The target was an HNH endonuclease from Streptomyces, or possibly one domain of it: MNASDDDITALLRTGASNSAIVRKLRVDKHRVARLRQAAGLPAHKPHLPTLEEKWATKTKRVEGGHVRWTGSKGSSAGTPVLAYRGAVVTAASVAFRIRTGRAPVGYVLPECDYHHCVAPEHVEDEPGRQKAREQLRYLMGGTARPERCVHGHDQAVHGKFEEDGVSYCGRCAAERKAAARAREAAGV

The starting design was a 67-residue minibinder: GEARRRETLRRIREAVGGNHTDLLRRDPRDALEMVEARFREAVANPDFPPYVRRKARVILRIIAEAR

Let's get our bearings at the site. On the target, a helical stretch presented K131, A132, Q135, L136, Y138, L139 and M140, then ran into a loop at G141. Nearby lay R99, E111, H122 and D164. The binder met this surface with four helices and their connecting loops. As we go, residues numbered up to 67 are the binder's, and higher numbers are the target's.

Every structure and binding outcome here was predicted by computation; none was measured. Each mutant was built on the best design so far, which I'll call the baseline, and compared with it.

## Mutant 1: D47Q

We began with D47Q, in the loop before helix 4, where the backbone of D47 hydrogen-bonded to the target's K131.

The mutant ranked about level with the baseline and was set aside. Q47 only grazed K131, suggesting that neither the bond nor the negative charge mattered much.

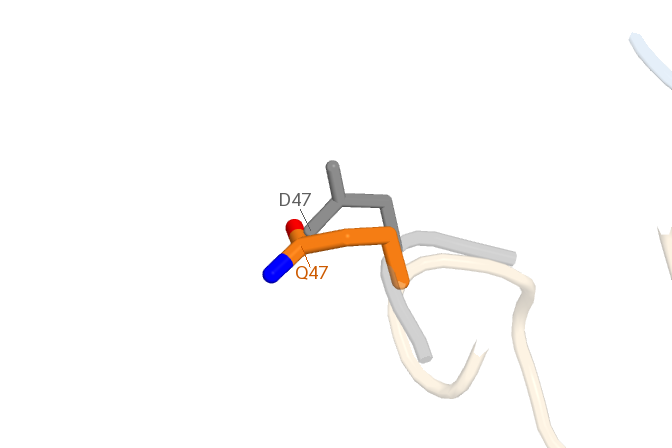
D47Q, with no target residue near enough to draw; close-ups show the old side chain in gray, the new one in orange and target residues in blue. Throughout, dashed lines are the polar contacts of just the one model drawn; the text counts only contacts that most of the models share.

## Mutant 2: Y51A

Y51A removed an aromatic ring from helix 4 that had rested against E111.

Predicted affinity increased, and this became the baseline. A51 hardly reached E111, but the binder's R54 gained a hydrogen bond to that residue's backbone. Perhaps the tyrosine had kept the helix from settling close.

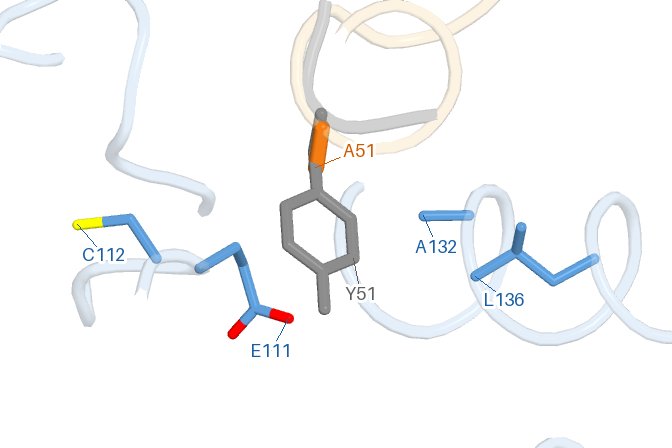
Y51A beside the target's E111, C112, A132 and L136.

## Mutant 3: N19A

N19, in the loop after helix 1, was by now only brushing D164. The mutation was N19A.

Predicted affinity held steady, so the baseline stayed. A19 formed a backbone-to-backbone hydrogen bond with D164, as asparagine had in the starting design. Such a bond needs no particular side chain, which may explain the tolerance.

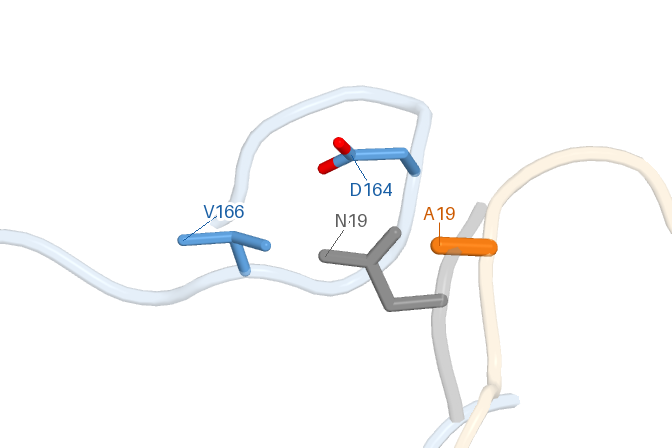
N19A near the target's D164 and V166.

## Mutant 4: R13K, A42F, K55F

Here R13K, A42F and K55F came together. R13 in helix 1 had skimmed M140, A42 in helix 3 had leaned on L139, and K55 in helix 4 had lain against L136.

This mutant ranked far lower and was dropped. The binder shifted position: F42 met L139 and M140, F55 met R133 and L136, and K13 had no stable contact. Helix 1 picked up backbone hydrogen bonds to R133 and R137, but I12, H20 and L23 all lost M140. The added rings may have displaced the binder, though no single mutation can be blamed.

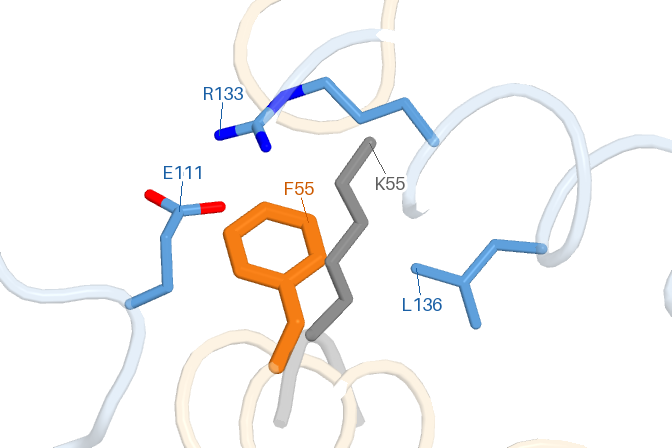
K55F with the target's E111, R133 and L136, the old binder superimposed on the new pose.

## Mutant 5: V16I, R38K, F39Y

Now consider three conservative mutations: V16I, R38K and F39Y. V16 in helix 1 had touched M140. In helix 3, R38 had packed against Y138 and L139 and hydrogen-bonded to the Y138 backbone, while F39 had covered L136, L139 and M140.

Predicted affinity decreased sharply, and none was kept. I16 added a contact with L136, and Y39 lost one. K38 still touched L139 and bonded to Y138, but no longer through its backbone. Losing arginine's geometry or putting a hydroxyl beside hydrophobic residues could each have been costly.

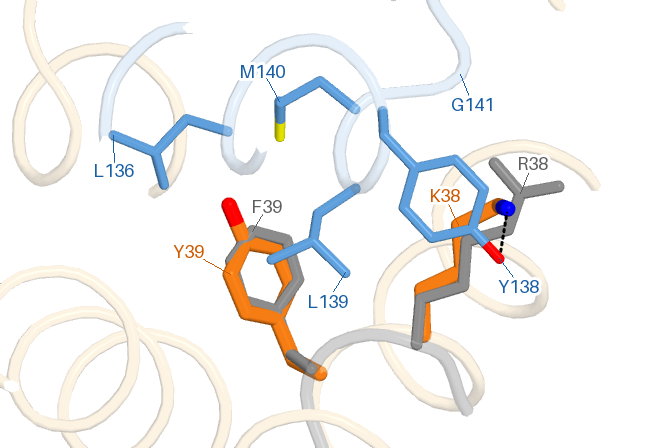
F39Y and R38K against the target's L136, Y138, L139, M140 and G141.

## Mutant 6: P50R

At the start of helix 4, P50 sat against R99. P50R put a long, positive side chain there.

The ranking hardly moved, and proline stayed. R50 made a salt bridge with E121 but also lay close to the positive R99, so attraction and repulsion may have cancelled.

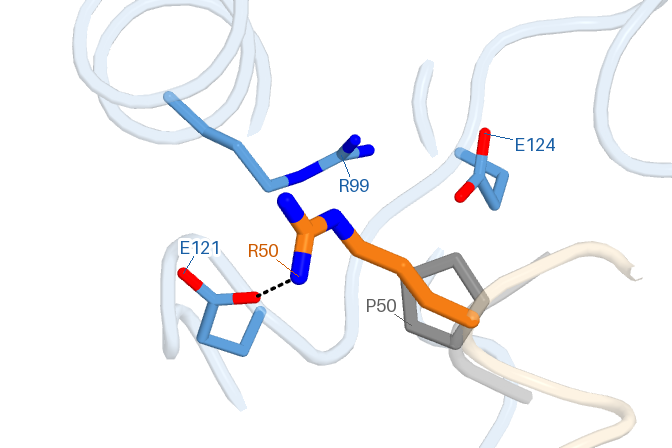
P50R among the target's R99, E121 and E124.

## Mutant 7: F39A

F39A, on its own, took away the ring that contacted L136, L139 and M140.

The mutant ranked higher and took over as the baseline. A39 scarcely met L139, but other binder residues gained contacts: H20 with L136, V52 with Q135, and E41 through a hydrogen bond to Y138. A ring here may have crowded the interface, which would also fit the earlier mutant containing tyrosine.

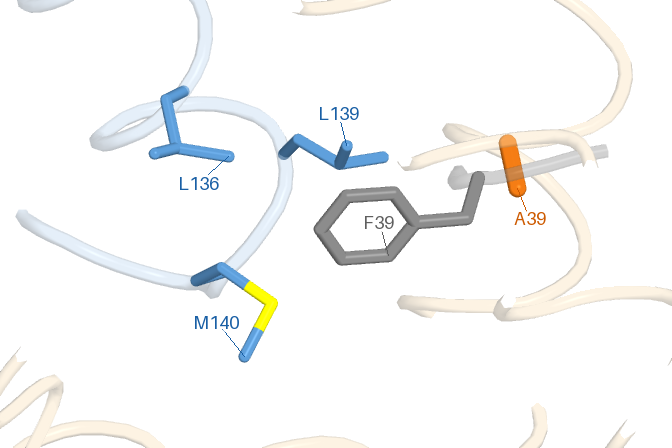
F39A facing the target's L136, L139 and M140.

## Mutant 8: V16E, R26Y, K55E

This mutant combined V16E, R26Y and K55E. V16 had contacted L136 and M140, R26 in the loop after helix 2 had hydrogen-bonded to the G141 backbone, and K55 had touched L136.

Predicted affinity decreased, so the baseline stood. E16 held on to M140 alone, Y26 only grazed G141, and E55 merely brushed L139. Carboxylates are expensive to bury against hydrophobic side chains, a plausible reason, although the three effects could not be separated.

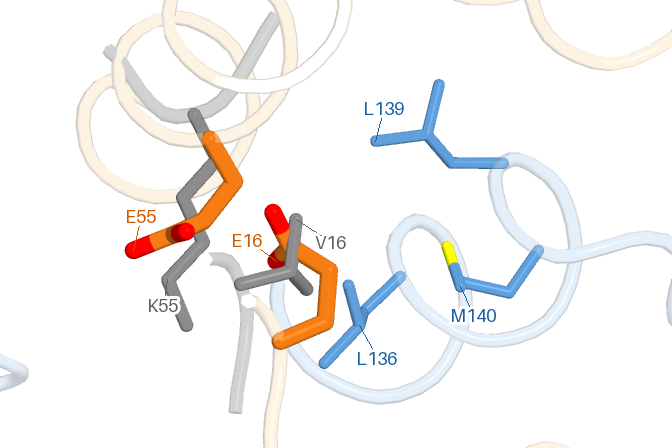
V16E and K55E near the target's L136, L139 and M140.

## Mutant 9: G17R, F48A, P49S

G17R, F48A and P49S all fell in loops. G17 had made no lasting target contact, F48 had rested on Q135, and P49 had lain across K131, A132 and Q135.

Together they ranked higher, and all three went into the baseline. S49 kept A132 and made a backbone hydrogen bond to Q135, which A48 hardly touched. R17 came just within reach of the acidic D113 and D164. Elsewhere, H20 gained D164 and V35 gained L139, while V16 and K55 lost L136. A less bulky loop may have fitted better, but the credit belonged to the set.

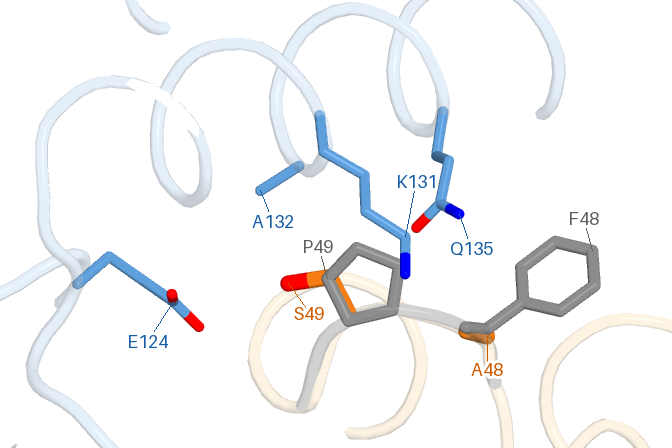
P49S and F48A beside the target's E124, K131, A132 and Q135.

## Mutant 10: R26S

R26S shortened the arginine that hydrogen-bonded to the G141 backbone.

There was no real change in predicted affinity, and R26 was retained. S26 had no consistent target contact, and H20 let go of L136 and D164, while N19 bonded to the D164 backbone and touched V166. The G141 bond seemed dispensable, or at least replaceable.

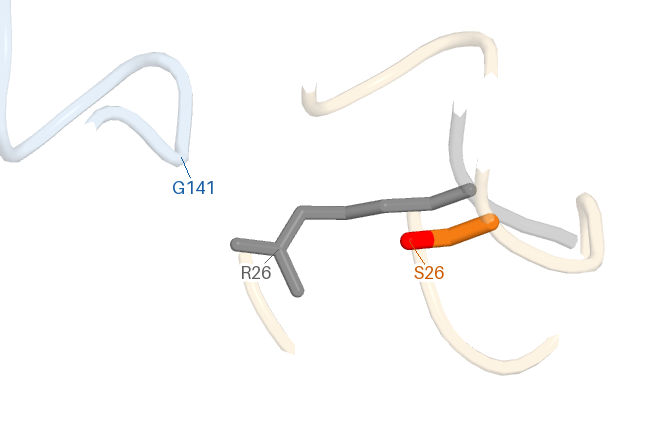
R26S near the target's G141.

## Mutant 11: R54M

In helix 4, R54 lay against H122 and hydrogen-bonded to the backbones of E111 and E121. R54M offered a long side chain without the charged tip.

It ranked lower and was not kept. M54 preserved the H122 contact but could not donate those bonds, and K55 bonding to the E111 backbone did not make up the loss. Arginine's polar end probably mattered, though V35, V52 and I59 also lost hydrophobic contacts.

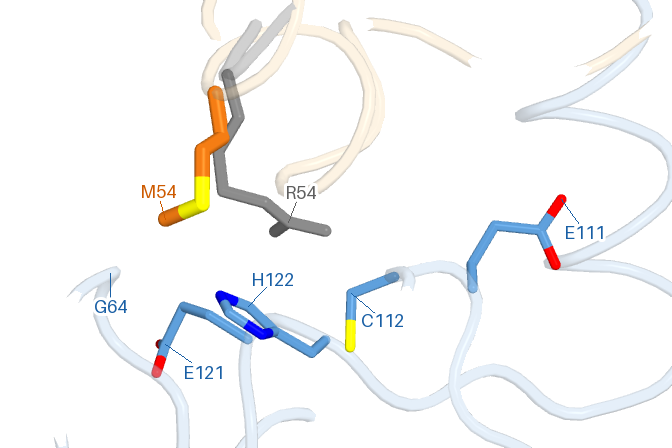
R54M with the target's E111, C112, E121 and H122.

## Mutant 12: P50W

Back at the proline that touched R99, the mutation was P50W.

Predicted affinity was essentially unchanged, as the baseline remained in place. W50 packed against C112, E121 and H122 and hydrogen-bonded to H122, while V35, A51 and V52 lost contacts. As with arginine, new interactions here brought no net gain, suggesting a permissive position.

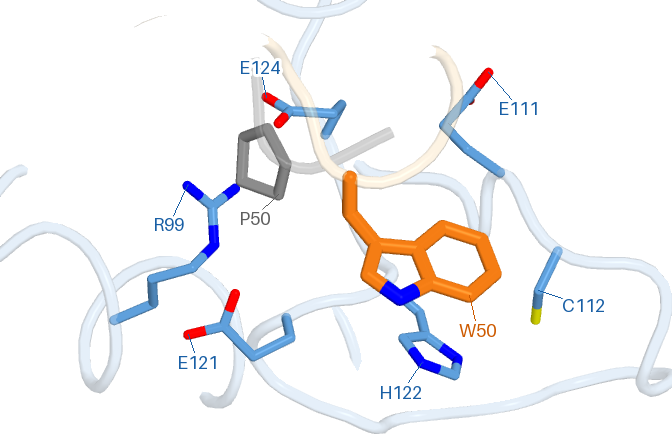
W50 replacing P50 near the target's R99, E111, C112, E121, H122 and E124.

## Mutant 13: R17A, R54Q, K55W

R17A, R54Q and K55W removed three positive charges. R17 had skimmed D113 and D164, R54 had engaged E111, E121 and H122, and K55 had just reached L136.

The mutant ranked far below the baseline and was discarded. Q54 made no stable contact, while A17 and W55 only grazed L136 and L139, respectively. Losing R54's interactions was a likely contributor, given the methionine result, but the other mutations may have added to the cost.

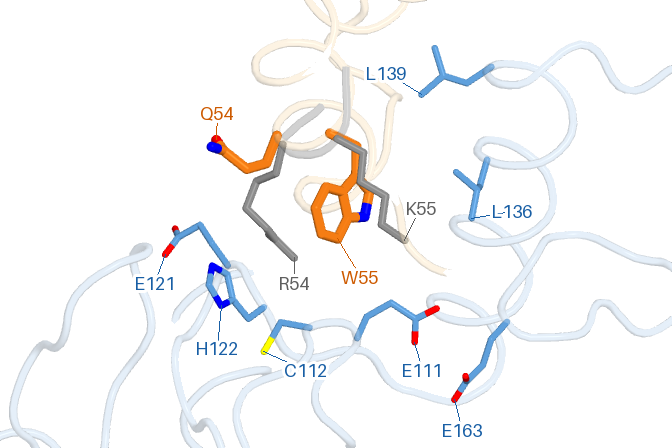
R54Q and K55W with the target's E111, C112, E121, H122, L136, L139 and E163.

## Mutant 14: M34Q

M34 in helix 3 rested against G141, and M34Q made that side chain polar.

The two designs ranked much alike, so methionine stayed. Q34 hardly met G141, N19 engaged D164, and H20 traded L136 for R137. The methionine's contact apparently contributed little.

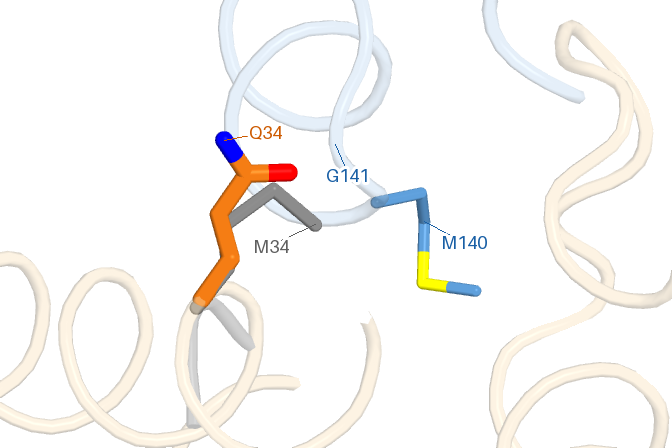
M34Q beside the target's M140 and G141.

## Mutant 15: A51S

A51S added a hydroxyl to the alanine that now sat against E111.

Predicted affinity stayed about where it was, and alanine was kept. S51 also touched E111, although R54 lost its bond to that backbone. With both small residues doing equally well, size seemed a better explanation for the gain over tyrosine than that particular bond.

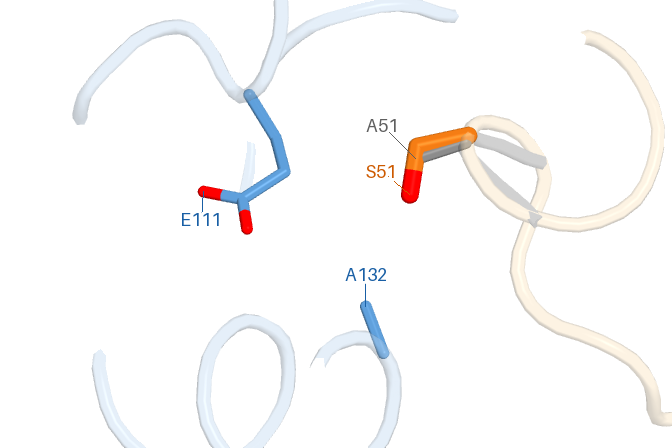
A51S next to the target's E111 and A132.

## Mutant 16: H20R

H20, in the loop after helix 1, contacted L136, M140 and D164. The mutation was H20R.

Predicted affinity decreased steeply, and histidine stayed. R20 touched only D164, and V35 lost L139. Since H20 had parted from L136 in other mutants without penalty, losing M140 was the likelier problem. A compact ring probably suited that hydrophobic spot better than a long, charged chain.

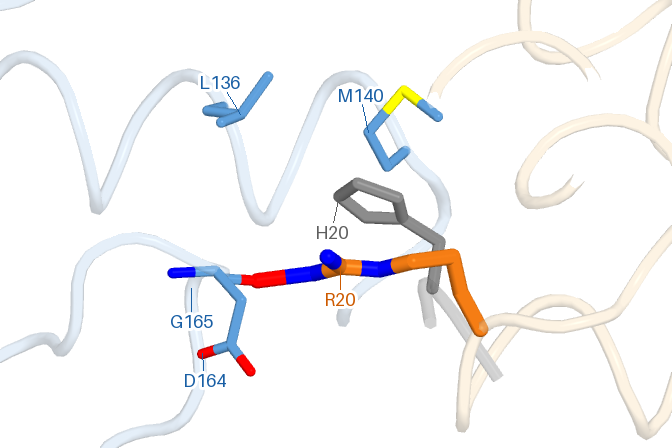
H20R with the target's L136, M140, D164 and G165.

## Mutant 17: D22H

In helix 2, D22 lay against G141 and G142. D22H exchanged its carboxylate for a ring.

This ranked on a par with the baseline and was not adopted. H22 touched the same glycines, which have no side chains to favor one chemistry. S49 gained a hydrogen bond to Q135, while L23, R26 and V35 lost contacts, with little net effect.

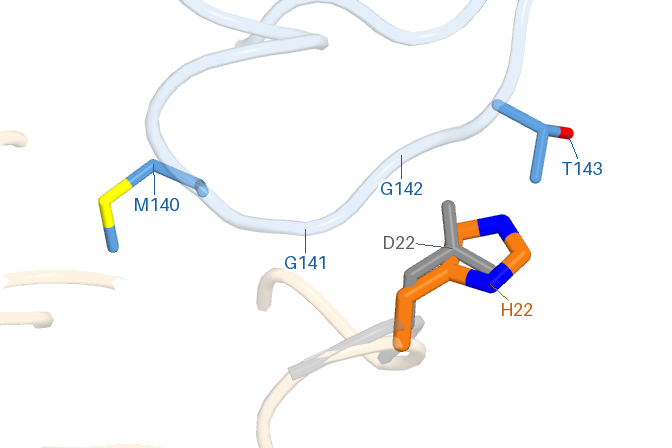
D22H beside the target's M140, G141, G142 and T143.

## What the target favored

The best design was mutant 9, carrying G17R, F39A, F48A, P49S and Y51A: GEARRRETLRRIREAVRGNHTDLLRRDPRDALEMVEARAREAVANPDASPAVRRKARVILRIIAEAR

It ranked far higher than the starting design, and its interface was predicted with confidence.

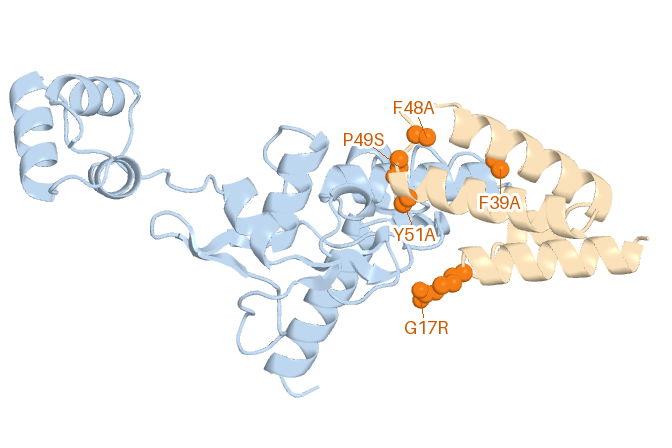
The final complex, with the target in pale blue, the binder in pale orange and side chains differing from the start as orange spheres.

So what should you take away? The predictions favored close packing around the target's L136, L139 and M140. The binder's I12, V16, H20 and L23 gathered around M140, while V35, R38 and I59 met L139, and V52 met L136. Single mutations made the clearest case for histidine at 20, and for arginine at 54, whose hydrogen-bond donors reached the E111 and E121 backbones. R38 bonded to the Y138 backbone, but was never tested alone.

They also favored small side chains: alanine at 39, and alanine or serine at 51. A48 and S49 beside Q135, together with R17, helped as a group. Positions 19, 22, 26, 34, 47 and 50 tolerated the single mutations tried, without gain.

The predictions argued against aromatic rings at 39 and 51, arginine at 20, and giving up arginine at 54. More tentatively, since these came only in combinations, they disfavored glutamate at 16 or 55 and large rings at 42 or 55. On this surface, trimming a bulky side chain did more for predicted affinity than adding one.